The starting design was a nanobody modelled against the chi subunit of DNA polymerase III from Pseudomonadota, lying across a helical stretch of chi and reaching onto neighboring strands.

Target sequence: MTKVDFYTGSEDKLRTACQLSHKAMQNGLRVLLHAPDEDTADKLDKLLWHYPPTAFMPHCRSHEADASTMPVVIGRDENFPHSELLISLHNTCLPFFSRFERVIEIVSQDDAEAKLGRERYVFYKDRGYELRHFDLRKTN

Starting nanobody: QVQLQESGGGLVQAGGSLRLSCAVSGITFSDLIFYWYRQAPGKQRELVAIIRTNGVTNYADSAKGRFTISRDNTKNTVYLQMDNLKPEDTAVYYCNALLDFTDYWGQGTQVTVSS

Numbering is sequential along each chain, and target residues are marked as chi's. In CDR3, Phe101 nestled among chi's Phe6, Thr8, Val107, Gly117, Arg118, Tyr121 and His133, while Asp100 paired with chi's Arg118. Tyr35, Tyr37, Asn96, Leu98 and Asp103 surrounded chi's Lys125, and Tyr35, Ile50 and Arg52 met chi's Asp126. All structures and binding effects here came from computation, not experiment.

The first mutant had serine in place of Tyr35, arginine in place of Ile50 and tyrosine in place of Phe101. Together, these were predicted to disfavor binding strongly. Ser35 lost contact, Arg50 paired with chi's Asp126 but approached its like-charged Lys125, and Tyr101 let go of chi's Val107. Tyr37 and Asn96 also lost their hydrogen bonds, but no single substitution could be blamed.

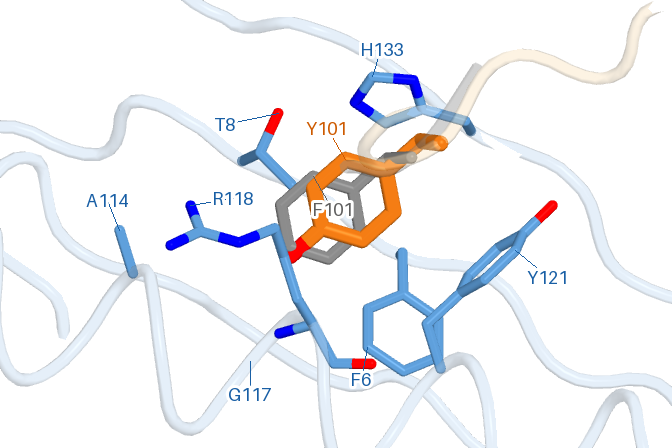
Tyrosine (orange) in place of Phe101 (gray), with chi's residues in blue, including Phe6, Arg118 and Tyr121. In every panel, a dashed line is a polar contact in that particular model; the text follows the consensus of the predictions, so the two can differ.

The expected effect on affinity of alanine in place of Tyr35, tryptophan in place of Phe101 and valine in place of Asp103 was severely detrimental. The mutant could not be placed reliably on chi, leaving no contacts to interpret.

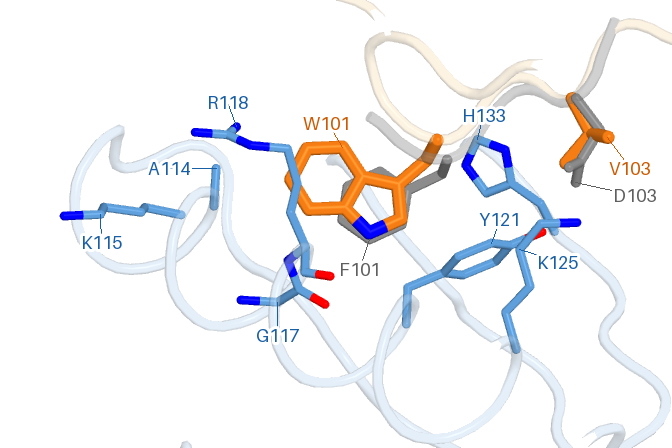
Tryptophan and valine in place of Phe101 and Asp103, overlaid on the earlier pose near chi's Arg118, Tyr121 and Lys125.

Leucine in place of Asp31, with glutamate in place of both Asn58 and Asp103, appeared beneficial to predicted binding. Glu103 kept aspartate's hydrogen bond to chi's Tyr121 and salt bridge to its Lys125, and the longer side chain now rested against both. That plausibly helped, though it was not isolated: position 31 stayed out of contact, and Glu58 came near chi's like-charged Asp126. This became the working design.

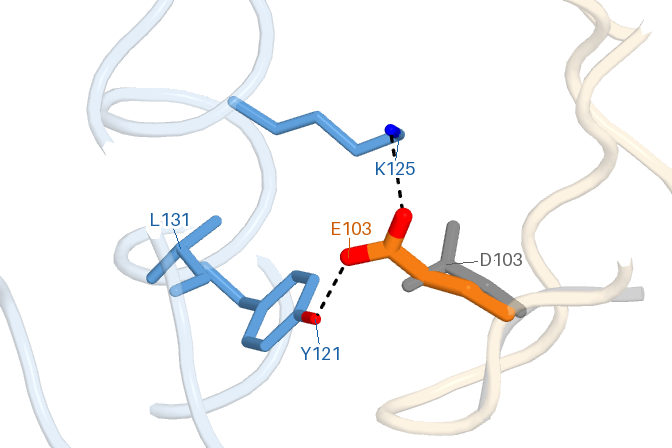
Glutamate in place of Asp103, beside chi's Tyr121, Lys125 and Leu131.

The computed outcome of histidine in place of Phe101 was a large loss of binding. The backbone hydrogen bond to chi's His133 survived, but the smaller, more polar ring missed chi's Val107 and Gly117, suggesting that the pocket needed fuller hydrophobic filling.

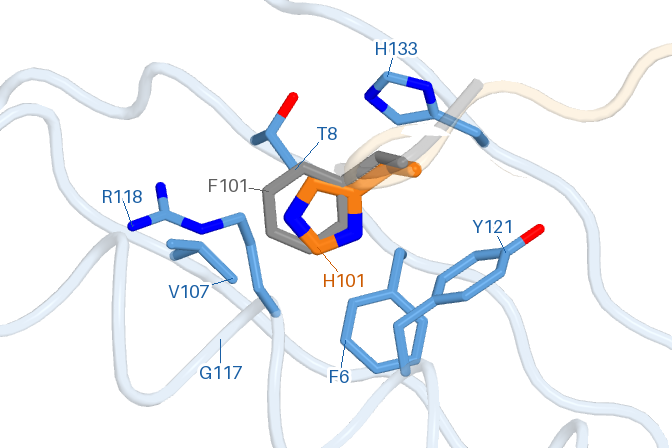
Histidine in place of Phe101, near chi's Val107, Gly117 and His133.

With glycine in place of Asn54, the binder was predicted to hold chi about as firmly. Neither residue made steady contact, and Asn54 stayed.

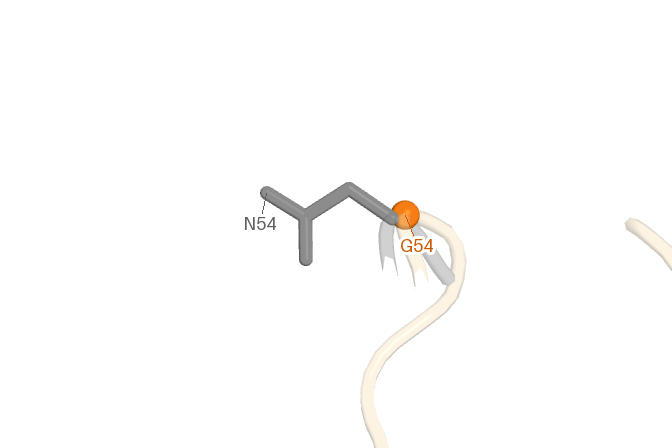
Glycine in place of Asn54, with no chi residue close enough to draw.

Taken on its own, isoleucine in place of Phe101 was predicted to disfavor binding. It lost chi's Phe6, Val107 and Gly117, along with the backbone hydrogen bond. A branched hydrophobic side chain apparently could not match the flat ring's reach.

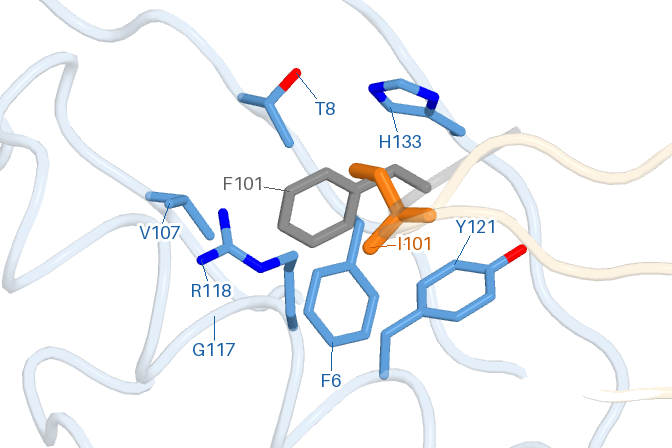
Isoleucine in place of Phe101, near chi's Phe6, Val107 and Tyr121.

The modelled effect on affinity of valine in place of both Ile33 and Asn96, with serine in place of Tyr35, was strongly detrimental. No dependable arrangement emerged, perhaps because Tyr35 and Asn96 had both helped hold chi's Lys125.

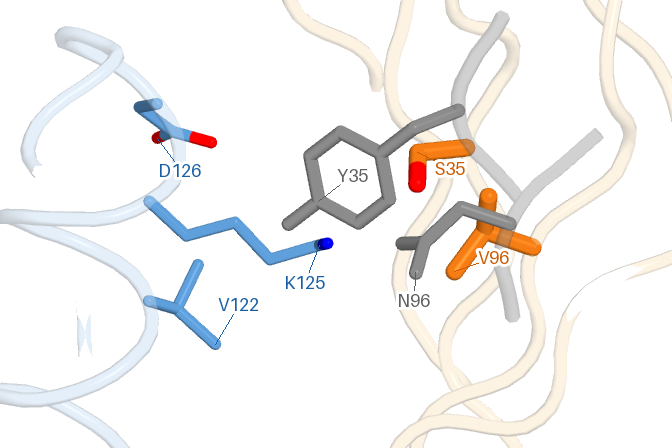
Serine and valine in place of Tyr35 and Asn96, with chi's Val122, Lys125 and Asp126.

Leucine in place of Phe34 and lysine in place of Arg52 appeared beneficial to computed binding. Lys52 preserved the salt bridge to chi's Asp126, and position 34 remained out of contact, but Ile33, which had only grazed chi's Val122, settled against it. A small loop adjustment may have been responsible. Both substitutions entered the working design.

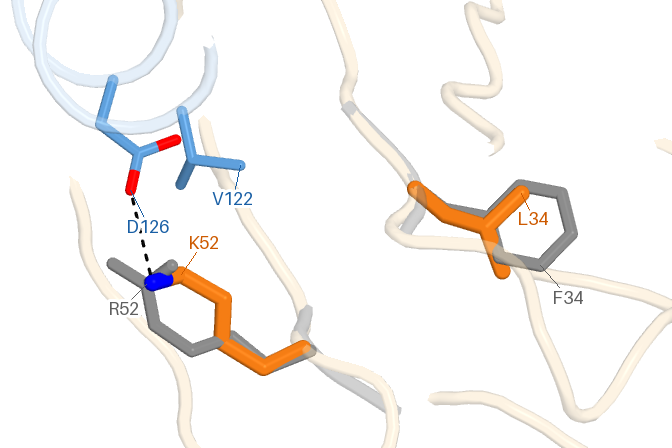
Lysine and leucine in place of Arg52 and Phe34, with chi's Val122 and Asp126.

The predicted outcome of phenylalanine in place of Leu98 and leucine in place of Phe101 was a large loss of binding. The complex was too uncertain to read, though the loss fitted the earlier sensitivity of position 101.

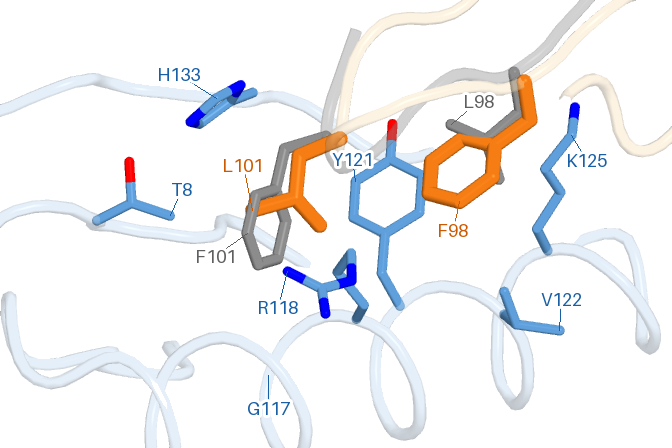
Leucine and phenylalanine in place of Phe101 and Leu98, with chi's Arg118, Tyr121 and Lys125.

With isoleucine in place of Val56, the modelled binder held chi about as firmly. Neither side chain steadily engaged the target, and Val56 stayed.

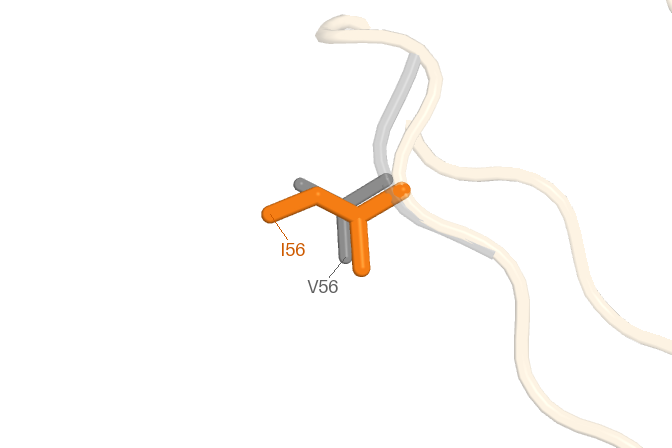
Isoleucine in place of Val56, with no chi residue within drawing range.

By itself, leucine in place of Glu103 was predicted to disfavor binding strongly. Leucine still touched chi's Lys125 but could neither balance its charge nor hydrogen-bond to chi's Tyr121, and Leu98 also lost contact with that lysine. Glutamate's value probably lay largely in its carboxylate.

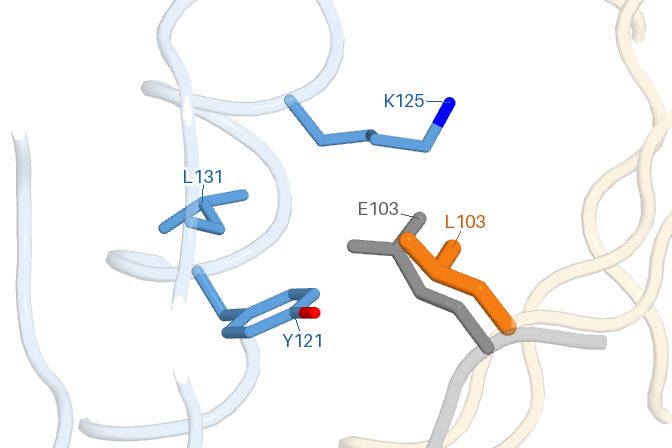
Leucine in place of Glu103, beside chi's Tyr121 and Lys125.

The expected effect on affinity of arginine in place of Ile33 was beneficial. Arginine kept the contact with chi's Val122 and took over from Lys52 in the salt bridge to chi's Asp126, while framework Leu47 gained contact with chi's Gly128. A long aliphatic stem with a charged tip seemed to suit these adjacent nonpolar and acidic residues. Arg33 joined the working design.

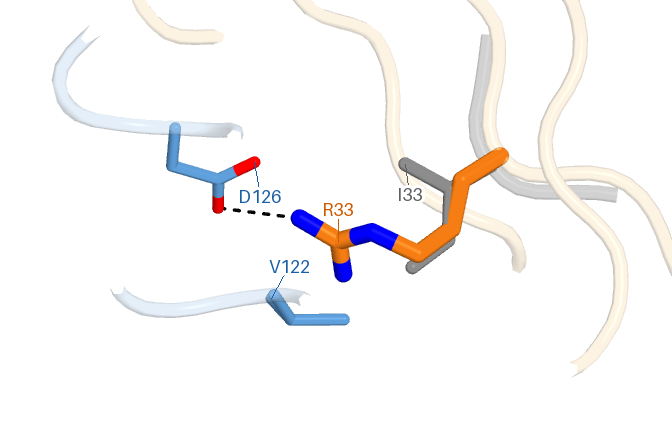
Arginine in place of Ile33, beside chi's Val122 and Asp126.

Valine in place of Arg33 and glutamine in place of Glu103 appeared highly detrimental to predicted binding. Val33 lost contact, as did Leu47, and Gln103 hydrogen-bonded to chi's Tyr121 and Lys125 without supplying a charge. Lys52 regained its salt bridge, apparently too little to offset those lost at 33 and 103.

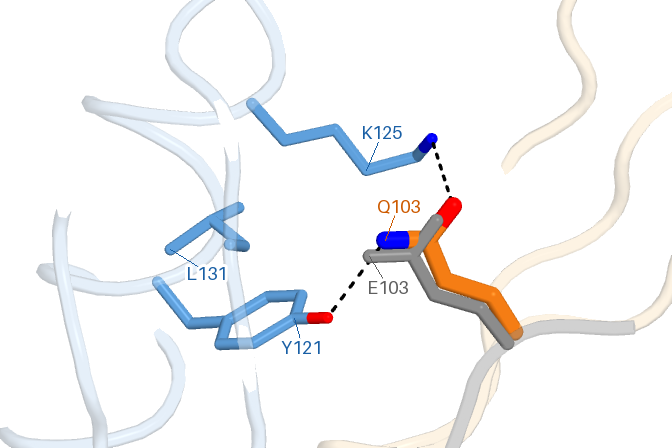
Glutamine in place of Glu103, beside chi's Tyr121 and Lys125.

The computed outcome of tyrosine in place of Leu98, methionine in place of Phe101 and serine in place of Glu103 was a large loss of binding. No trustworthy placement was found, plausibly because the pocket-filling ring and the carboxylate disappeared together.

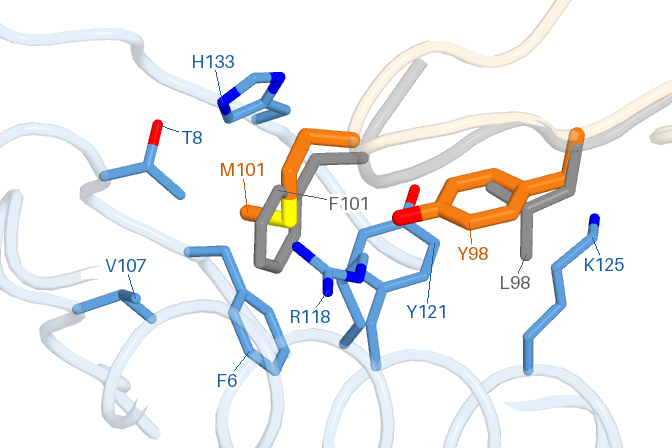
Methionine and tyrosine in place of Phe101 and Leu98, overlaid on the earlier pose near chi's Phe6, Tyr121 and Lys125.

With only tyrosine in place of Leu98, the binder was predicted to hold chi about as firmly as the working design did. Tyrosine kept leucine's contacts with chi's Tyr121 and Lys125 and added its Val122, while Asp100 lay less snugly against chi's Arg118. Leu98 stayed, and this tolerance pointed to positions 101 and 103 for the preceding loss.

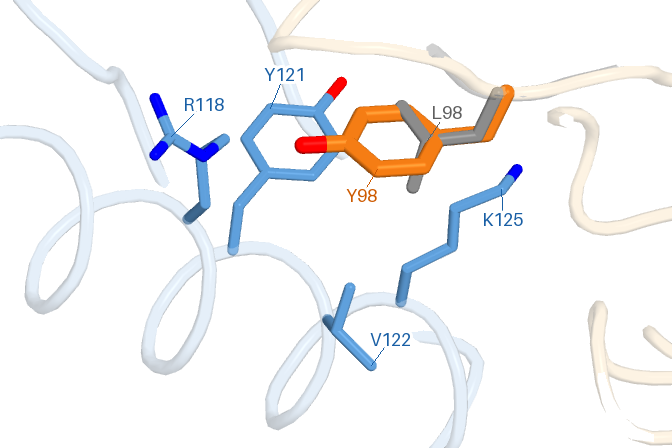
Tyrosine in place of Leu98, near chi's Tyr121, Val122 and Lys125.

Taken together, tyrosine in place of Arg33, lysine in place of Leu98 and aspartate in place of Phe101 were predicted to disfavor binding strongly. The mutant had no reliable position on chi. Burying an acid in the pocket, or setting lysine beside chi's Lys125, could have been costly.

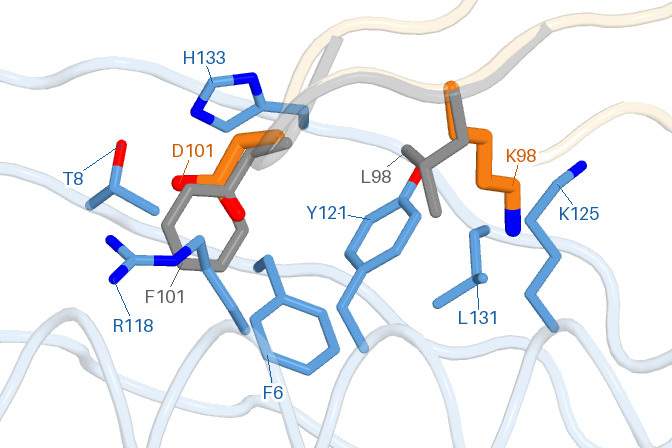
Aspartate and lysine in place of Phe101 and Leu98, overlaid on the earlier pose near chi's Phe6, Tyr121 and Lys125.

The modelled effect on affinity of aspartate in place of Ile50 was detrimental. Where isoleucine had leaned against chi's Asp126, two acids now stood close, and Arg33 lost its salt bridge. Charge repulsion was the likely cause.

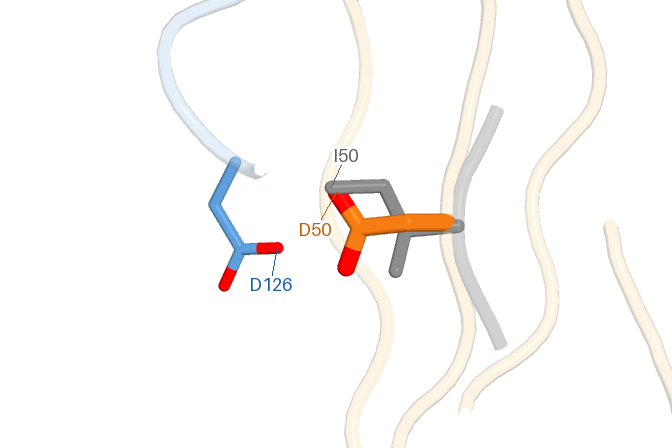
Aspartate in place of Ile50, beside chi's Asp126.

Serine in place of Asn96 appeared detrimental to computed binding. Serine still hydrogen-bonded to chi's Lys125, but Tyr37's bond moved to that lysine's backbone, and Leu47 lost chi's Asp126 and Gly128. The shorter side chain seemingly rearranged its neighbors at a cost that closer contacts from Tyr35 and Tyr37 did not repay.

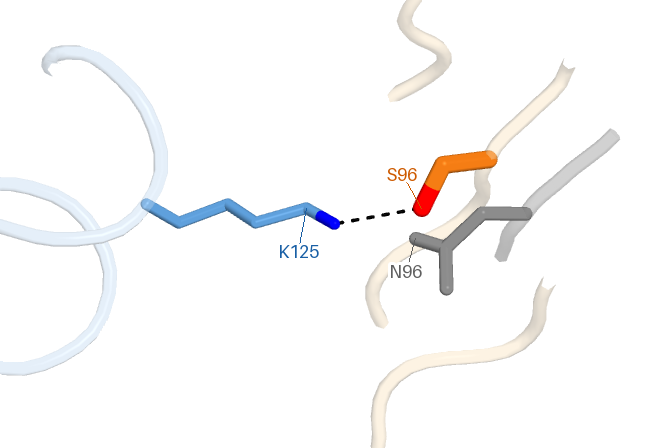
Serine in place of Asn96, beside chi's Lys125.

The best design overall was the working design carrying Leu31, Arg33, Leu34, Lys52, Glu58 and Glu103. It was predicted to bind far better than the start, with a confidently modelled interface.

Final nanobody: QVQLQESGGGLVQAGGSLRLSCAVSGITFSLLRLYWYRQAPGKQRELVAIIKTNGVTEYADSAKGRFTISRDNTKNTVYLQMDNLKPEDTAVYYCNALLDFTEYWGQGTQVTVSS

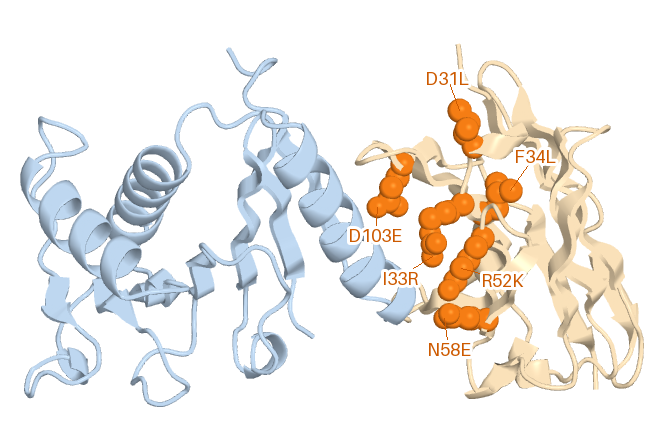
The final complex, with chi pale blue, the nanobody pale orange and side chains that differ from the start as orange spheres.

The predictions favored phenylalanine at 101 to fill the pocket between chi's helix and strands, flanked by Asp100, never varied, against chi's Arg118. Around chi's Lys125 they favored glutamate at 103 and asparagine at 96, with leucine or tyrosine acceptable at 98. Tyr35 and Tyr37 supplied hydrogen bonds, though neither was tested alone. Around chi's Val122 and Asp126 they favored arginine at 33, with nonpolar Leu47 and Ile50 alongside. They argued against replacing Phe101, removing the charge at 103, shortening Asn96 or putting an acid at 50, and, less directly, against shrinking Tyr35.